# Tuning a minibinder against a Blastopirellula DUF4259 protein

The target was a DUF4259 domain-containing protein from Blastopirellula, and the binder was a 70-residue minibinder. Its site spanned an acidic helix and neighboring loops. All structures and binding outcomes here were predicted by computer, not measured.

Target sequence: MGTFGTGVFDNDGALDFVCEMVSQLTDKINTCFEDGSADLEEEGDAVLLPAVAVISLLAKNCHAAPPDLEVIYSWRERFLAIYDQQIDDLDPEPAYKAERRQVVEATFEDLVTLAKMFAEE

Starting binder: SEERLRGKPPRERLRITLVDGMWKAKSRIHLAKIFLREAGGNSPKLHRLLRAAQERLAALQAEYARAFNQ

A model of the two together, with the target as the first chain:
């Protein structure tokens, strides 16, 4: 068992634990797309987007590698398409619609930035 | 883990196992590089851990390619 430092997440066992969480969150996101529950009225806002954000926290704070960039780009494209197609059915205030879209974009961009860090050199 | 593999065909179980292994190896590479940077780059132990993780990643990537024709 390798040990890199004294922090809670600085050893192989802790990394394996956190990587399993990333794997489970990735499966959850993929399942949401596959079974139609990515819709905004379903689990898109409640599960899918928060799961993306939690993967970023695990990568940033716990050293767990995020999914490959191509996976994250596919998730972003698909969820933004769902958002743009469905948000008006929820009758949102115009300012909310624009601000929420920016939050969605930033959530994926944070994960992209982290994935690029893990993929560098 | 066992739950994510349950009910999966053998080929899909292999894919999940290899991808999970690659995830773990990438995380070890990242962490080793963080601590090497903090240590000023001169730690035989951290260089050994980094090299082992890189070799493990390469081996898993090669196995994946053989099984799935990258």
């Amino acid at each position: 068992m390798g040990t890199f430092g004294t922090g809670v997440f600085d050893n192989d066992g802790a990394l394996d634990f956190v990587c399993e969480m990333v794997s489970q969150l990735t499966d959850k996101i993929n399942t949401c797309f596959e079974d139609g529950s990515a819709d905004l009225e379903e689990e898109g806002d409640a599960v899918l987007l928060p799961a993306v954000a939690v993967i970023s926290l695990l990568a940033k704070n716990c050293h767990a590698a995020p999914p490959d960039l191509e996976v994250i780009y596919s998730w972003r494209e698909r969820f933004l398409a769902i958002y743009d197609q469905q948000i008006d059915d929820l009758d949102p205030e115009p300012a909310y619609k624009a601000e929420r879209r920016q939050v969605v974009e930033a959530t994926f961009e944070d994960l992209v930035t982290l994935a690029k860090m893990f993929a560098e050199e | 883990s066992e739950e994510r593999l349950r009910g999966k065909p053998p080929r899909e179980r292999l894919r999940i196992t290899l991808v999970d292994g690659m995830w773990k190896a990438k995380s070890r590479i990242h962490l080793a590089k963080i601590f090497l940077r903090e240590a000023g780059g001169n730690s035989p132990k951290l260089h050994r851990l980094l090299r082992a993780a890189q070799e493990r990643l390469a081996a898993l990537q090669a196995e994946y390619a053989r099984a799935f024709n990258q």

The binder's first helix ran from target Val22 and Ala65, past Leu15 and Cys19, to Phe4, which the second helix also touched.

## Along the first helix

The first candidate, Ser27Tyr, made predicted binding far weaker and was dropped. Binder Ser27 had hydrogen-bonded to the backbone of target Ala65, while the tyrosine version could not be placed reliably. The ring probably needed more room than this spot offered.

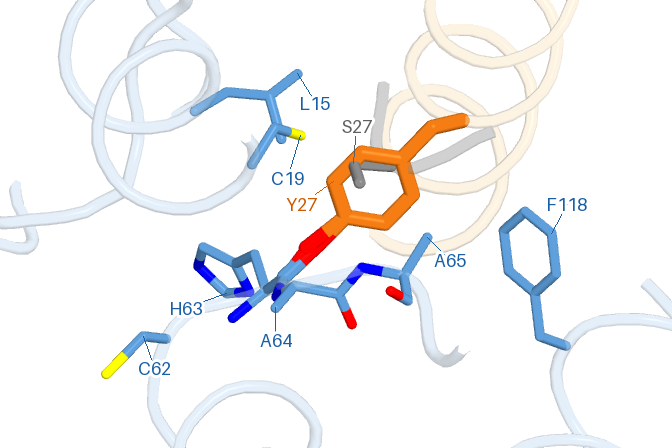
Binder Ser27Tyr near target Leu15, Cys19 and Ala65, with the old side chain gray, the new one orange and target residues blue. The close-ups each come from a single predicted structure, whose polar contacts are dashed; the text goes by what most predictions agree on, which may be fewer bonds.

Phe35Lys raised predicted affinity and became the best design so far. The phenylalanine had rested against target Phe4, Gly5 and Asp10. Lysine gave up Gly5 but kept the others and formed a salt bridge with Asp10, so a positive tip seemed to suit this acidic loop better than a ring.

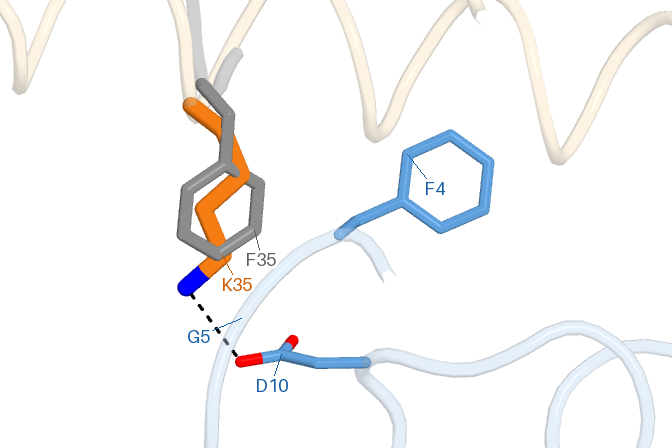
Binder Phe35Lys with target Phe4, Gly5 and Asp10.

Ser27Thr left predicted binding about level and was not kept. Threonine retained the hydrogen bond to target Ala65 and added packing against Leu15, Cys19 and Ala64. It also lost a bond that serine now made to the His63 backbone, which may have offset the packing.

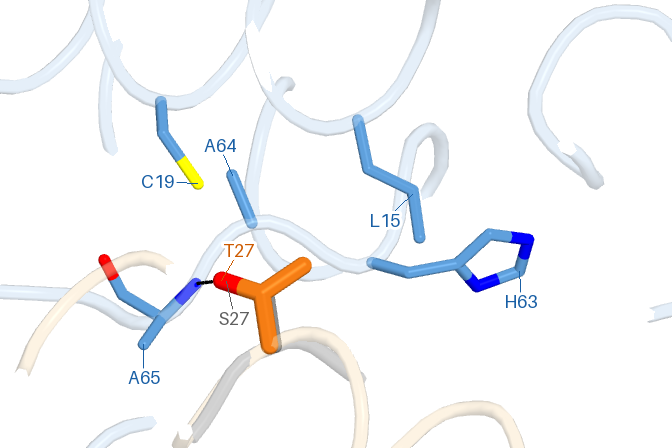
Binder Ser27Thr with target Leu15, Cys19, His63, Ala64 and Ala65.

Trp23Arg + Lys24Arg brought a large predicted gain, and both were carried forward. Binder Trp23 had spread across target Val22, Ser23, Thr26, Ala65 and Pro67. Arginine covered less surface but hydrogen-bonded to target Ser23 and the backbones of Cys19 and Ala65. Binder Arg24 lay against target Asp16 and Cys19 as lysine had, while binder Arg4 gained a salt bridge to target Glu20. Extra positive charge and polar bonding plausibly suited this acidic face, though neither mutation was tested alone.

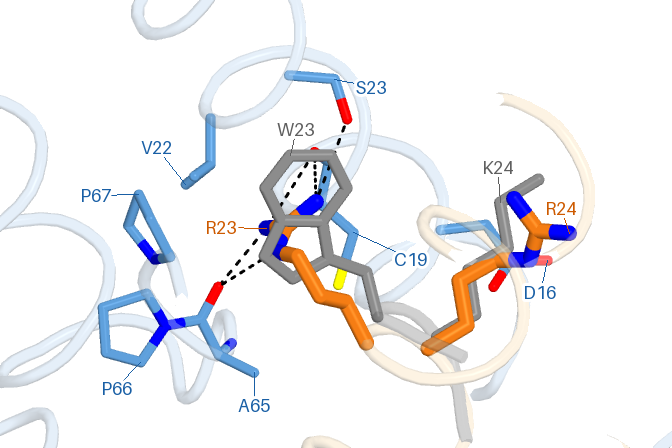
Binder Trp23Arg + Lys24Arg with target Asp16, Cys19, Val22, Ser23 and Ala65.

With Ser27Thr + Lys45Tyr, predicted affinity rose, and the pair joined the best design so far. Binder Thr27 nestled against target Leu15, Cys19, His63 and Ala64 while holding the Ala65 backbone. Binder Tyr45 simply took over lysine's hydrogen bond to the target Thr3 backbone. Threonine had made no difference earlier, so any benefit from it may have depended on its changed neighbors.

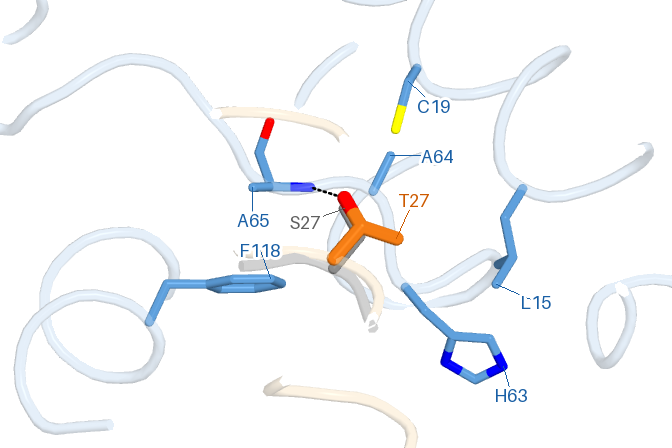
Binder Ser27Thr with target Leu15, Cys19, His63, Ala64 and Ala65.

## The acidic helix and the Phe4 loop

Arg4Pro + Arg28Tyr caused a large predicted loss and was set aside. Proline gave up binder Arg4's salt bridges to target Glu20 and Asp27. Tyrosine replaced binder Arg28's salt bridges to target Asp12 and Asp16 with hydrogen bonds. Lost charge pairing was the likely cost, but the share of each mutation was unclear.

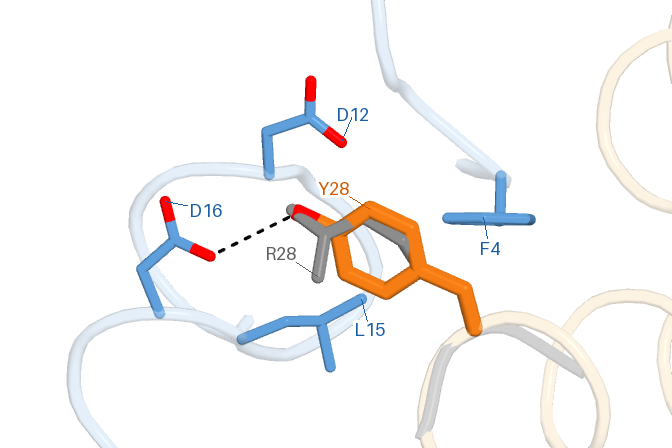
Binder Arg28Tyr with target Phe4, Asp12, Leu15 and Asp16.

Predicted affinity hardly moved with Leu31Lys + Lys33Arg, so neither was adopted. Binder Lys31 kept leucine's packing on target Phe4, Leu15 and His63, adding a salt bridge to Asp10 and hydrogen bonds to His63 and the Phe9 backbone. Binder Arg33 touched target Glu121 as before. The cost of partly burying a charge may have cancelled the new bonds.

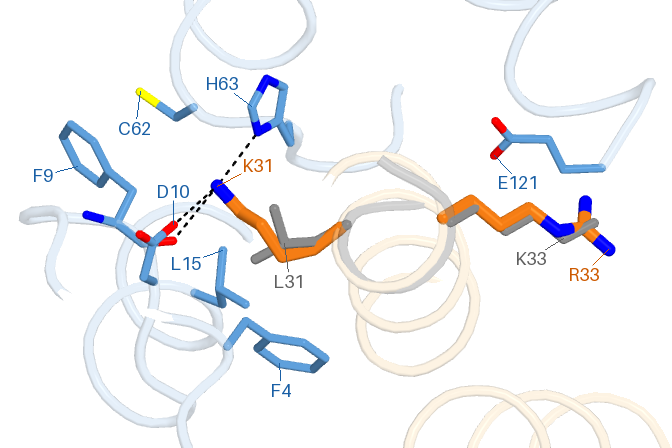
Binder Leu31Lys + Lys33Arg with target Phe4, Asp10, Leu15, His63 and Glu121.

Ala32Val weakened predicted binding, and alanine stayed. Either residue touched target Phe4, but with valine present, binder Arg28 left that ring and packed against target Asp12 and Leu15. The branched side chain may have crowded a close fit.

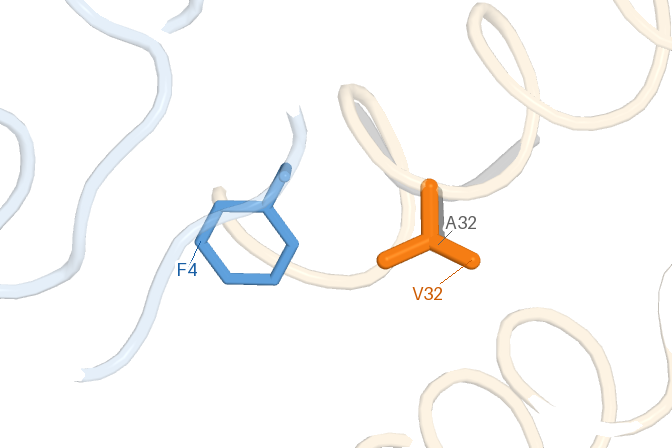
Binder Ala32Val with target Phe4.

Reverting Tyr45Lys made no appreciable difference to predicted binding, and tyrosine remained. Lysine bonded to the backbones of target Gly2 and Thr3, where tyrosine had reached only Thr3. This pointed to binder Thr27 as the likelier source of the earlier paired gain.

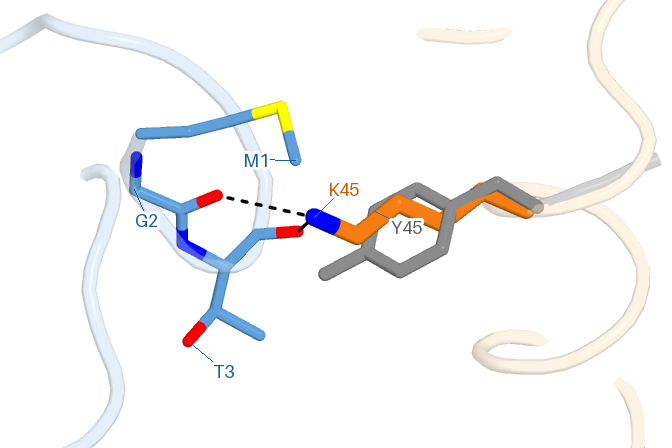
Binder Tyr45Lys with target Met1, Gly2 and Thr3.

Predicted affinity fell sharply with Arg28Trp + Tyr45Ser, which was discarded. Binder Trp28 lay against target Met1, Phe4, Asp12 and Leu15 but could not reproduce arginine's salt bridges. Binder Ser45 lost the link to target Thr3. Either change could have hurt, although a bulky ring replacing Arg28 had again accompanied a large loss.

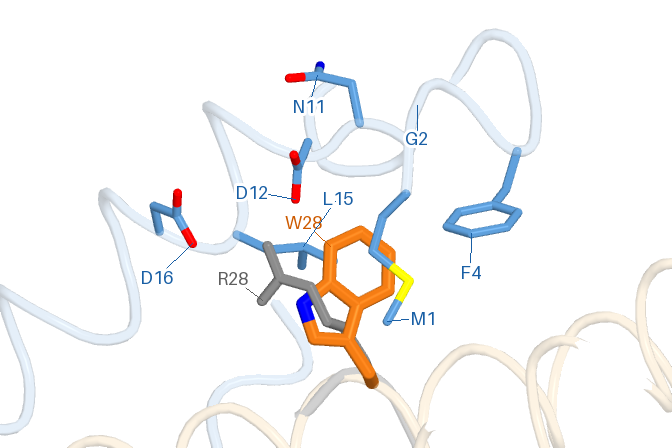
Binder Arg28Trp with target Met1, Phe4, Asp12, Leu15 and Asp16.

## The interface edges and the central helix

Ser1His + Thr27Ser gave weaker predicted binding and was not retained. Binder His1 only grazed target Glu20, to which serine had hydrogen-bonded. Binder Ser27 bonded to the target His63 and Ala65 backbones but lacked threonine's packing. That fitted a useful role for the methyl group, without excluding a cost from histidine.

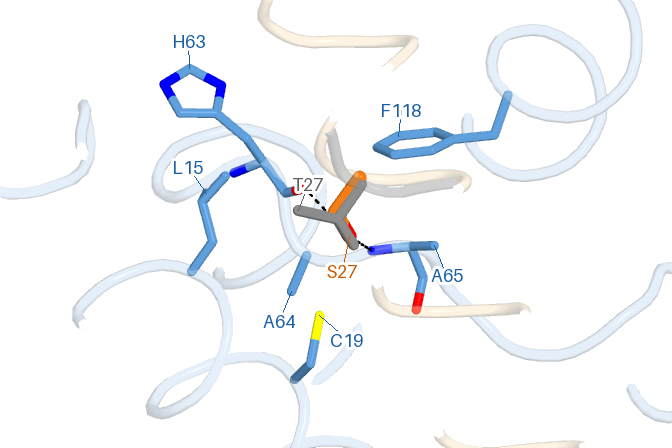
Binder Thr27Ser with target Leu15, Cys19, His63, Ala64 and Ala65.

Lys33His was essentially neutral for predicted affinity, and lysine stayed. Histidine all but lost the contact with target Glu121, suggesting that this touch at the target's C-terminus contributed little.

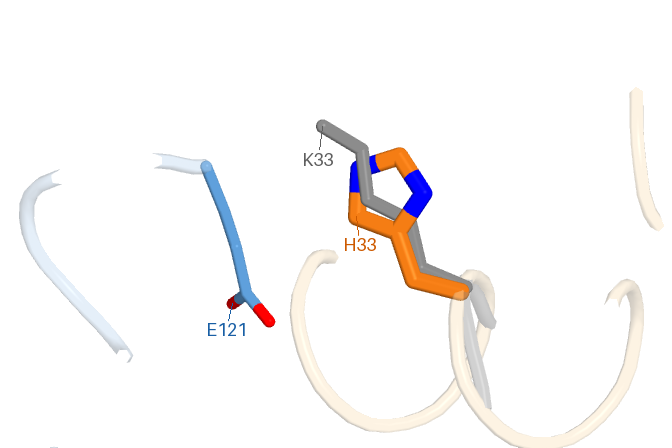
Binder Lys33His with target Glu121.

Ser1Ala + Tyr45Val produced neither a clear predicted gain nor a loss and was passed over. Binder Ala1 kept the backbone hydrogen bond to target Glu20 without serine's hydroxyl, and binder Val45 made no lasting target contact. Both original side chains therefore looked dispensable.

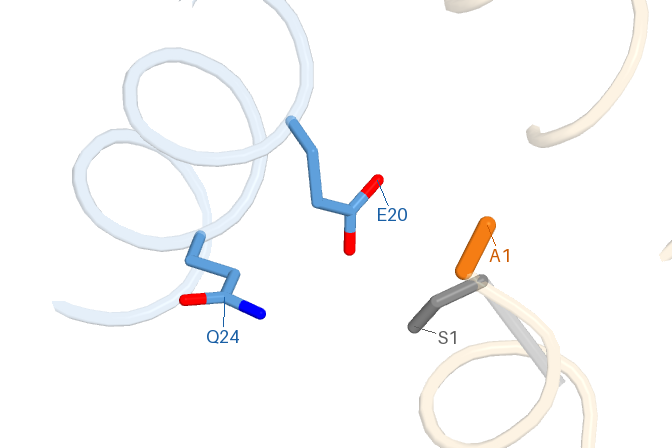
Binder Ser1Ala with target Glu20 and Gln24.

Ser1Ala + Arg28Gln lowered predicted affinity and was left behind. Binder Ala1 again held target Glu20 through its backbone. Binder Gln28 touched target Phe4 and hydrogen-bonded to Asp12, but the salt bridges to Asp12 and Asp16 were gone. Since Ala1 had just been tolerated, the missing charge was the likelier cause.

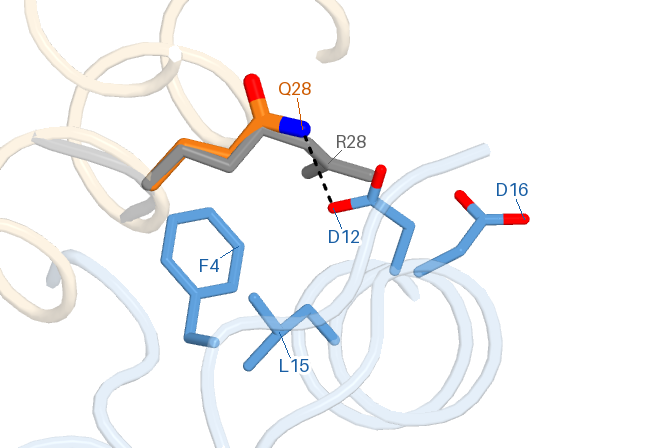
Binder Arg28Gln with target Phe4, Asp12, Leu15 and Asp16.

Thr27Lys led to a steep drop in predicted affinity, so threonine stayed. Its snug fit between target Leu15, Cys19 and the His63 to Ala65 loop gave way to an uncertain binding arrangement. As with tyrosine, the side chain was probably too large, and here it also brought charge into a largely nonpolar recess.

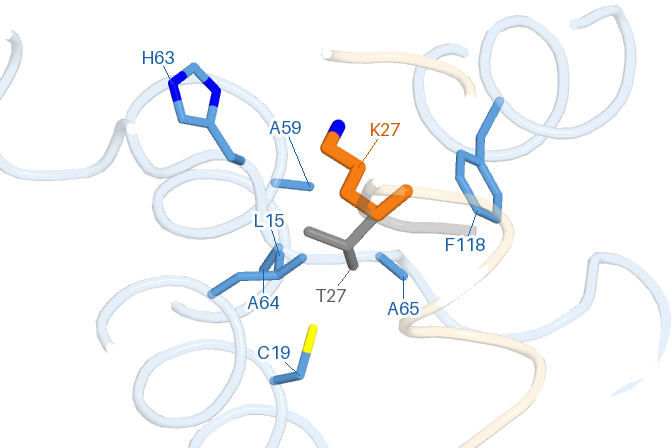
Binder Thr27Lys near target Leu15, Cys19, His63, Ala64 and Ala65.

For Ser1Thr + Arg24Ala, predicted binding was weaker, and the best design so far stood. Binder Thr1 preserved serine's bonds to target Glu20. Binder Ala24 lost target Asp16 and scarcely reached Cys19, making the removal of the long, positive side chain the more plausible explanation.

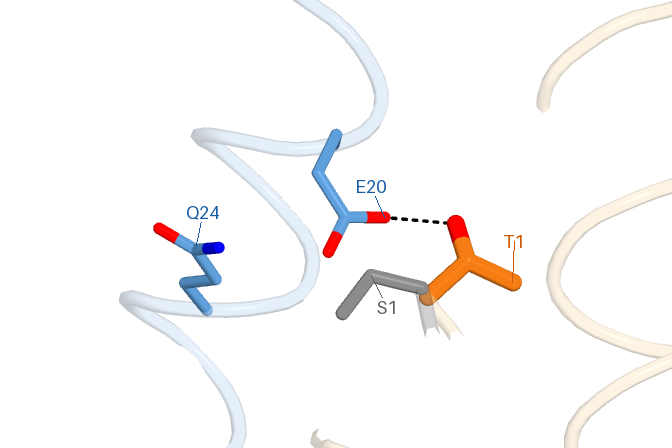
Binder Ser1Thr with target Glu20 and Gln24.

## The patch around Phe4, Leu15 and Cys19

Leu31Phe + Leu46Met left predicted affinity much as it was and was not taken up. Binder Phe31 added target Asp10 to leucine's contacts, and binder Met46 stayed on target Phe4. Binder Tyr45 gained contact with that ring while Arg28, Ala32 and Lys35 lost it, so packing seemed merely redistributed.

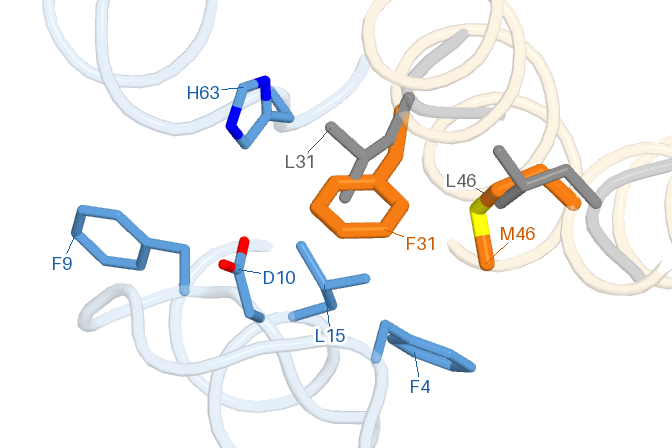
Binder Leu31Phe + Leu46Met with target Phe4, Asp10, Leu15 and His63.

Arg24His + Leu31Met resulted in a predicted loss and was not kept. Binder His24 still touched target Asp16 and Cys19, and binder Met31 still touched target Phe4, Leu15 and His63, so their contacts did not explain the result. Histidine is mostly uncharged at neutral pH, which may have mattered beside Asp16.

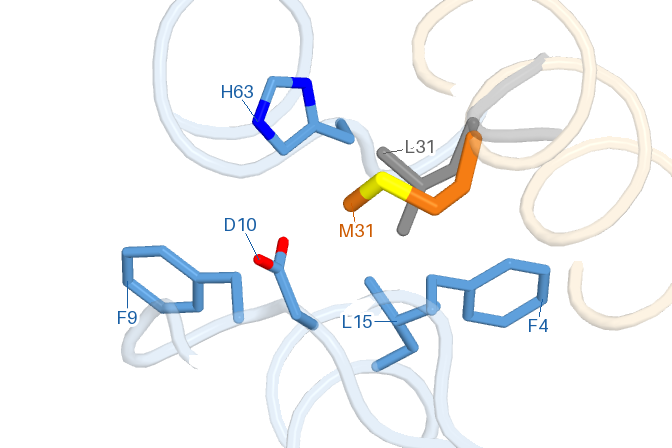
Binder Leu31Met with target Phe4, Leu15 and His63.

## What the target wants from a binder

The best design overall carried Trp23Arg + Lys24Arg + Ser27Thr + Phe35Lys + Lys45Tyr. Its predicted binding was far stronger than that of the start, with a confidently modelled interface.

Final binder: SEERLRGKPPRERLRITLVDGMRRAKTRIHLAKIKLREAGGNSPYLHRLLRAAQERLAALQAEYARAFNQ

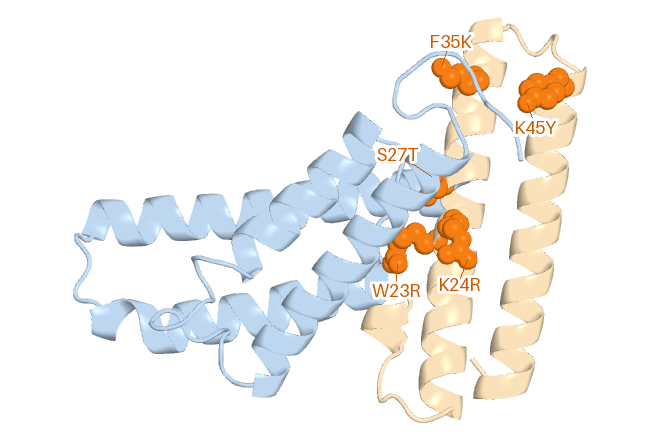
The final complex, with the target pale blue, the binder pale orange and side chains that differ from the start as orange spheres.

The predictions favored long, positive side chains along the acidic face: binder Arg28 against target Asp12 and Asp16, Lys35 against Asp10, and Arg24 beside Asp16 and Cys19. Binder Arg23 supplied hydrogen bonds to target Ser23 and Ala65. Binder Arg4 paired with target Glu20 and Asp27, though its contribution was never isolated.

Between those charges, the predictions favored a close fit. Binder position 27 suited a small hydroxyl-bearing residue, probably best threonine, to reach the target Ala65 backbone. Alanine suited position 32 against target Phe4, with binder Leu31, Leu46 and Leu49 completing the packing around that ring. Position 31 also tolerated lysine or phenylalanine in paired changes, and positions 1, 33 and 45 accepted several substitutions.

The predictions argued against large side chains at binder position 27, extra bulk at 32, and giving up the positive charge at 28 or, less certainly, at 24.